The starting design was an antibody Fv modelled against a ferroxidase from Stramenopiles. It sat across target strands and their adjoining loops, chiefly through CDR-H2, CDR-H3 and CDR-L3.

Target: MEENQFVRLADSALEEIFDSMGDVEDAIDDADITLSQGVLKIDLAHAGSWVINRQVPNKQLWWSSPLSGPRRYEYNPKSKCWENTRDKTELKNLLKREIEEAIGATVRL

Starting design: VH: EVQLVESGGGLVQPGGSLRLSCAASGFTVSDDGMHWVRQAPGKGLEWVASIFLPFGTTYYADSVKGRFTISADTSKNTAYLQMNSLRAEDTAVYYCARGDEDLMTLFVYWGQGTLVTVSS VL: DIQMTQSPSSLSASVGDRVTITCRASQSINTDLAWYQQKPGKAPKLLIYSTSNLHSGVPSRFSGSRSGTDFTLTISSLQPEDFATYYCQQYYRVPWTFGQGTKVEIK

The predicted pose of the binder on its target:
Amino acid sequence: MEENQFVRLADSALEEIFDSMGDVEDAIDDADITLSQGVLKIDLAHAGSWVINRQVPNKQLWWSSPLSGPRRYEYNPKSKCWENTRDKTELKNLLKREIEEAIGATVRL
Amino acid sequence: EVQLVESGGGLVQPGGSLRLSCAASGFTVSDDGMHWVRQAPGKGLEWVASIFLPFGTTYYADSVKGRFTISADTSKNTAYLQMNSLRAEDTAVYYCARGDEDLMTLFVYWGQGTLVTVSS
Amino acid sequence: DIQMTQSPSSLSASVGDRVTITCRASQSINTDLAWYQQKPGKAPKLLIYSTSNLHSGVPSRFSGSRSGTDFTLTISSLQPEDFATYYCQQYYRVPWTFGQGTKVEIK
């Protein structure tokens, strides 16, 4: 994968997640969700912070979760999903589960 | 190859403080997770704290939250554990550990440990 | 917190024996289970990650498996260097937690 293609795919994924955070902001009064320069931060106050950023040299999205710790994701062009490098599980599925658990409500991811 | 060397252990009174250091070689601290795991004499293993770079996110066991602080100095390739308000139950050998690129939350490389004794 | 319960606490075995150690998680941890070996006076050593994957340099006589929340470490033919204490550890959820350990002793 070319570096420019990776950056476009990664930034698109981060933007899509960022844009879907309305349900989270409705459920948590002190939520602070930011996306800047390829770093998405989802701060849910007492529930902790998730951070997802692009790592251009590795062509990966790097994930940090207050519930499950860090993970690394690579884009699979066949499935068109970002998959965990070890167990092949999909980033958005895990994020949805952890956010829903943290806030006690359903989110659209 | 990959080496981790702990230092800073010793005897301290309850309520006291110690700062442990973990000097790393054969890898760059800024690339992976650094961990502290402790083992009380004759007991099992207990995870204490982790830091993951480059974000600097930190995680702590409930038994040490608010008393211990994990940090890293990338210019010195060293991780630290600042231990405050020490208690007798904090007596243990403290191991520094490191993950690997695909195993960041696991304890792949270990130091030889440094003994902390908290006693009157 | 996810508690990890190992059994047995200790066992005695002879060289060549098949040894089985179990670890039960108090809730689902998927496959995020590791096994460590620790010899007296030494730091632990990673043996297995993700339930069944041998870490680099670990002999093939070690294997891991899962049934639901029950995880098993098997040593197919015990060697003299395998007398040690073994720990399971979940890394599915913070706090990361260990089992209490299983000491394997020479008979």

Numbering runs sequentially along each chain. VH F52, M104 and T105 gathered around target P70, while VL D32 and R93 formed salt bridges with target R71 and E101, respectively. All structures and outcomes here are computed predictions, plausible but untested by experiment. Each candidate was built on the baseline, the best design up to that point.

The first candidate changed Y to G at VH position 59, where tyrosine hydrogen-bonded to target S64 and the S65 backbone and lay against S65 and P66. The result was a far looser predicted binder than the baseline. It could not be placed confidently on the target, probably because glycine offered neither the ring nor the hydroxyl.

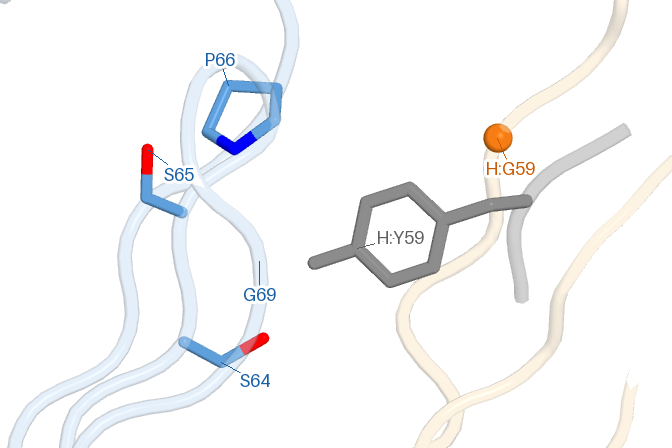
Y to G at VH position 59, with the old side chain gray, the new residue orange, and target S64, S65, P66 and G69 blue. Throughout, dashed lines are the polar contacts of just the one model drawn; a bond that most other predictions lack is treated as absent in the text.

The next candidate changed P to A at VH position 54, which touched target W62, and F to W at VH position 55, which touched target V51 and N53. Adding these mutations was predicted to tighten binding, and both entered the baseline. Alanine still met W62, while tryptophan lay against target W62, P70 and R72 and hydrogen-bonded to the W63 backbone. That patch may have seated an aromatic ring better.

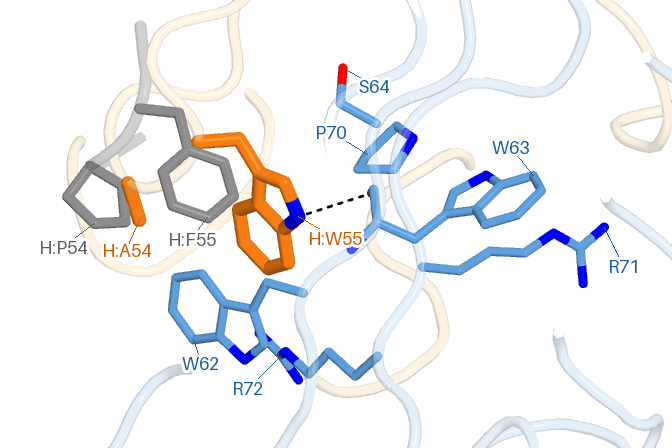
P to A at VH position 54 and F to W at 55, overlaid near target W62, W63, P70 and R72.

F to P at VH position 52, which rested on target P70, came with W to F at VH position 55, on the W62 patch. This form performed worse than the baseline in the model. Proline still touched P70, but VH F55 shifted to target N53 and VH A54 lost W62, suggesting that proline had reshaped the loop.

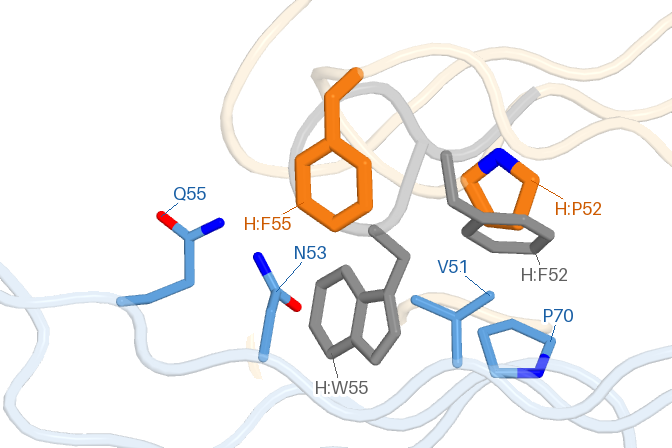
F to P at VH position 52 and W to F at 55, overlaid near target V51, N53 and P70.

W to F at VH position 55 was then tried alone, removing the ring nitrogen available to bond with target W63. It was a predicted gain for binding and was kept. Phenylalanine stayed against target W62, W63 and P70, so the hydrogen bond appeared dispensable. This baseline differed from the start only by VH A54, which may have freed the loop to seat the ring. The comparison also traced the preceding loss to VH P52.

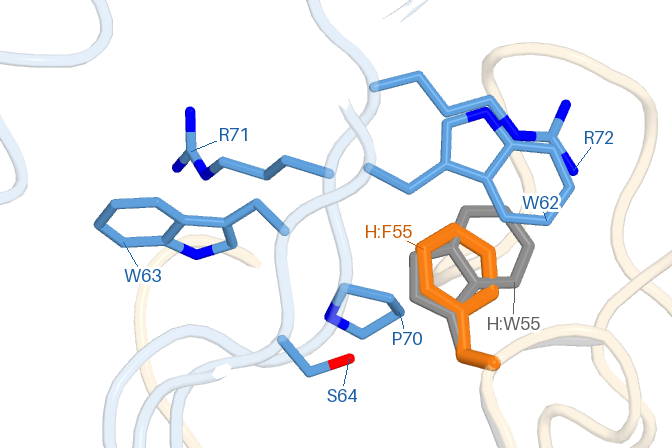
W to F at VH position 55, beside target W62, W63 and P70.

A to L at VH position 54, against target W62, was paired with W to T at VL position 96, then against target S68. Predicted recognition of the target was far poorer than in the baseline. Leucine kept W62, threonine made no lasting contact, and VH M104 lost target R71 and R72. Either crowding by leucine or removal of the tryptophan could have been responsible.

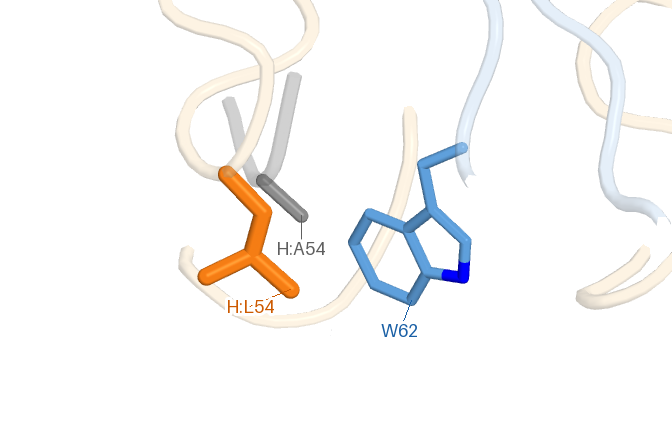
A to L at VH position 54, beside target W62.

Another candidate combined F to W at VH position 55, on the W62 patch, with Y to Q at VH position 59, which bonded to the target S65 backbone and now covered G69 and P70. The modelled interaction was greatly weakened. Tryptophan recovered its earlier contacts, but glutamine only grazed S65 and G69. Tryptophan had already trailed phenylalanine, and losing the tyrosine probably deepened the loss.

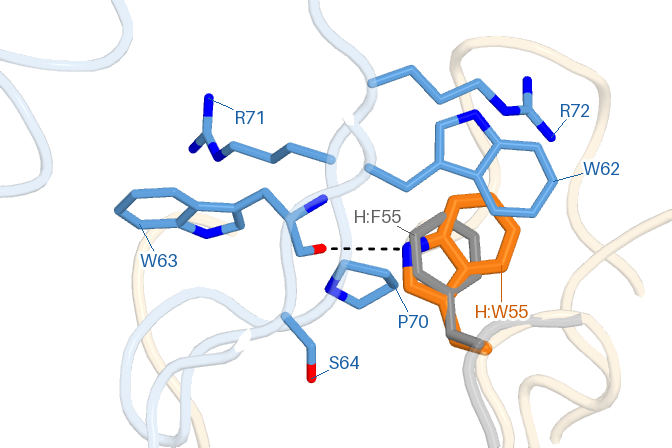
F to W at VH position 55, near target W62, W63, P70 and R72.

F to I at VH position 52 replaced a ring lying on target P70. This single mutation gave a far looser predicted binder than the baseline. Isoleucine still reached P70, but VH F55 slipped off it, and VL D32 and Y91 lost contacts with target R86. The flat ring seemed to help position the wider interface in a way a branched side chain could not.

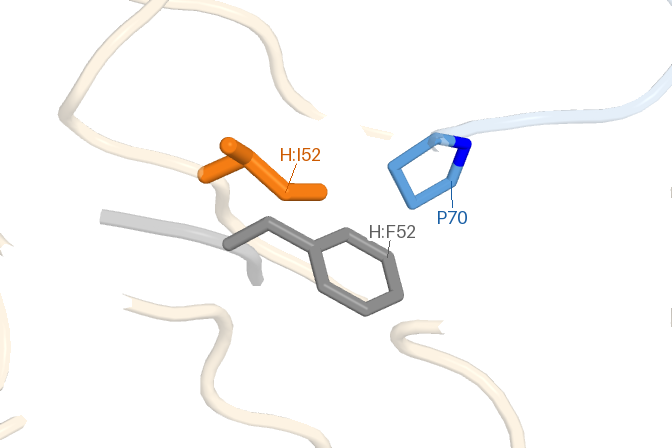
F to I at VH position 52, beside target P70.

Y to K at VL position 91 replaced a tyrosine that leaned on target R86. The mutation was expected to make binding much weaker. Lysine merely brushed target S68, although VH L103 and T105 picked up R86. Aromatic rings pack well against arginine, whereas a second positive charge was probably repelled.

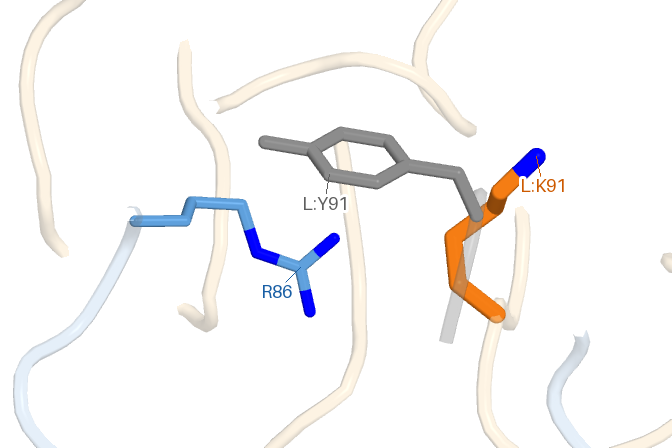
Y to K at VL position 91, beside target R86.

F to I at VH position 52, on target P70, returned alongside Y to V at VL position 92, which hydrogen-bonded to target R97. This form was predicted to perform far worse than the baseline, and no reliable binding arrangement emerged. Isoleucine had been very costly alone, so the effect of valine remained unclear.

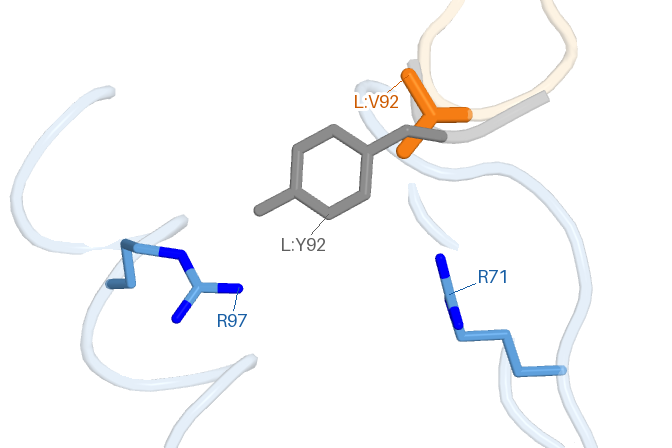
Y to V at VL position 92, near target R71 and R97.

F to W at VH position 55, on the W62 patch, was next joined by D to N at VL position 32, whose aspartate formed salt bridges with target R71 and R86 while lying near D87. The pair was a large predicted loss for binding. Tryptophan sat as before, and asparagine touched and hydrogen-bonded to R86. Beyond the cost of tryptophan, losing the salt bridges probably outweighed any relief of repulsion from D87.

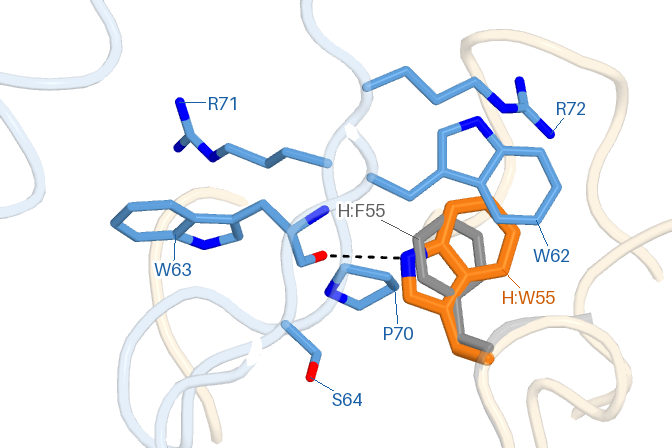
F to W at VH position 55, with target W62, W63, P70 and R72.

N to D at VL position 30, which skimmed target D87 and T89, accompanied D to G at VL position 32, the partner of target R71 and R86. Computed recognition was far poorer than in the baseline. The new aspartate paired with target R97, while glycine held no stable contact and VL Y91 lost R86. A negative charge at the new location apparently could not substitute for the original one.

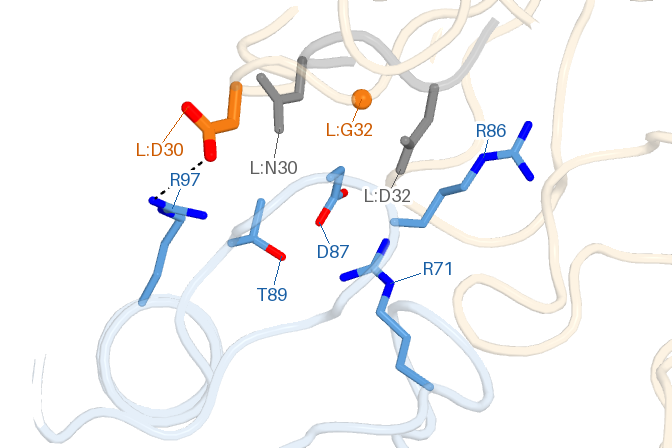
N to D at VL position 30 and D to G at 32, near target R71, R86, D87 and R97.

T to A at VH position 57, by then only grazing target S64, came with Y to N at VL position 92, which bonded to target R97. The modelled interaction was strengthened, and both mutations joined the baseline. Alanine remained marginal at S64, and asparagine only brushed target L67, S68 and R71. These contacts did not explain the gain, and neither mutation was tested alone.

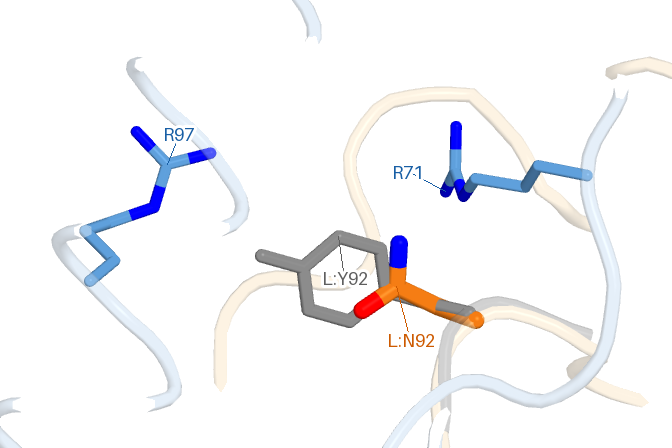
Y to N at VL position 92, near target R71 and R97.

D to S at VH position 102, which hydrogen-bonded to target T85 and lay against R86, was combined with S to F at VL position 50, at the fringe of R86. The result was a looser predicted binder than the baseline. Serine scarcely reached R86, and phenylalanine settled against target D87. The new packing may not have repaid the lost aspartate contacts.

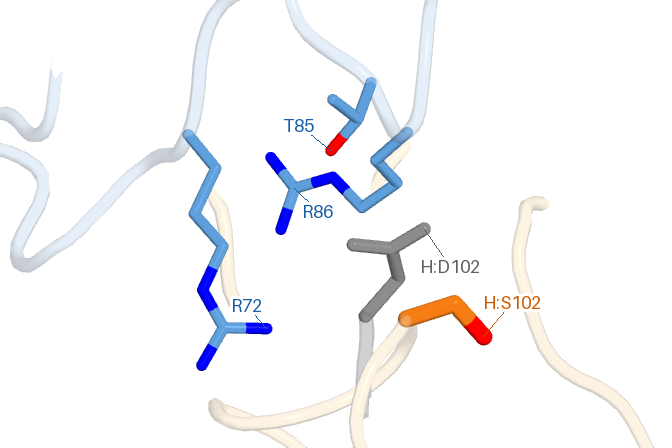
D to S at VH position 102, near target R72, T85 and R86.

Y to Q at VH position 59, over target S65, G69 and P70, was paired with V to M at VL position 94, which held target L67 through packing and a backbone hydrogen bond. Adding both was expected to make binding much weaker. Methionine preserved the L67 contacts, while glutamine hardly met S65, again pointing to the missing tyrosine.

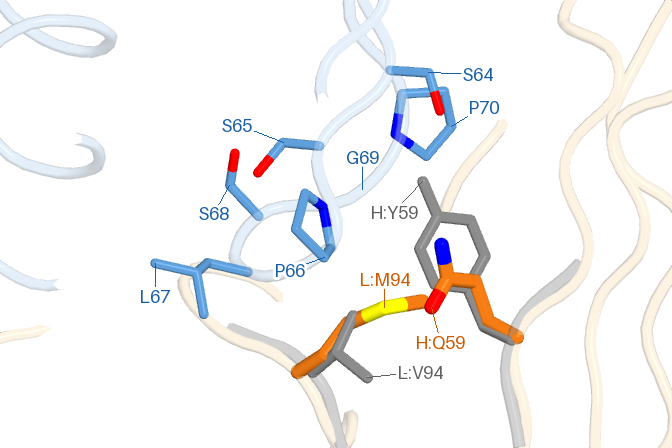
Y to Q at VH position 59 and V to M at VL position 94, along target S64 to P70.

F to E at VH position 55, whose ring now touched target W62, W63, P70, R71 and R72, came with E to D at VH position 101, which had a backbone hydrogen bond to R72. This form performed far worse than the baseline in the model. Glutamate kept W62 and formed a salt bridge with R72, while aspartate made no persistent contact. The new charge pair probably could not replace the lost packing and hydrogen bond.

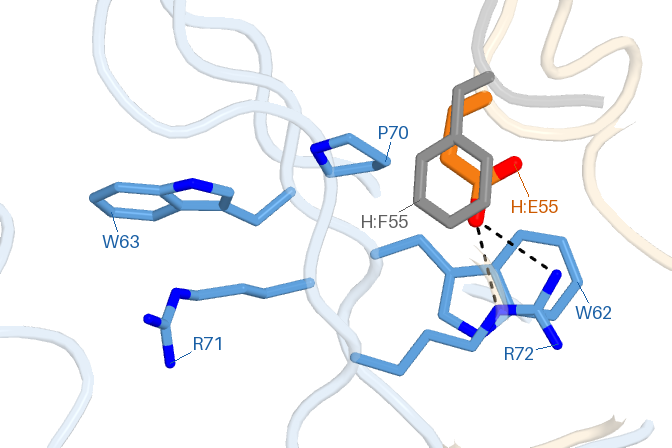
F to E at VH position 55, near target W62, W63, P70, R71 and R72.

The best design overall carried P to A at VH position 54, T to A at VH position 57 and Y to N at VL position 92. It had a confidently modelled interface and was predicted to bind far better than the start.

Final design: VH: EVQLVESGGGLVQPGGSLRLSCAASGFTVSDDGMHWVRQAPGKGLEWVASIFLAFGATYYADSVKGRFTISADTSKNTAYLQMNSLRAEDTAVYYCARGDEDLMTLFVYWGQGTLVTVSS VL: DIQMTQSPSSLSASVGDRVTITCRASQSINTDLAWYQQKPGKAPKLLIYSTSNLHSGVPSRFSGSRSGTDFTLTISSLQPEDFATYYCQQYNRVPWTFGQGTKVEIK

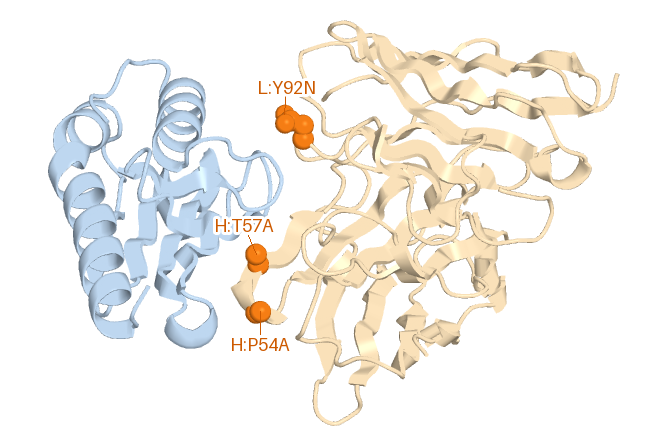
The final complex, with the target pale blue, the binder pale orange and the mutated side chains as orange spheres.

The predictions favored aromatic packing around target W62 and P70. That meant phenylalanine at VH 52, phenylalanine ahead of tryptophan at VH 55, a small alanine at VH 54, and tyrosine at VH 59 to supply both a ring and a bond to the target S65 backbone. VH M104 and T105 completed this patch but were never varied.

Around target R71 and R86, they favored a negative charge at VL 32 and an aromatic ring at VL 91. Paired mutations gave less certain support for keeping VH E101, VH D102 and VL W96, and for combining VH A57 with VL N92. The clearest things to avoid were proline or isoleucine at VH 52 and lysine at VL 91. Every candidate that gave up the ring at VH 55 or 59, or the charge at VL 32, was also predicted to bind far worse, even when it gained a new salt bridge.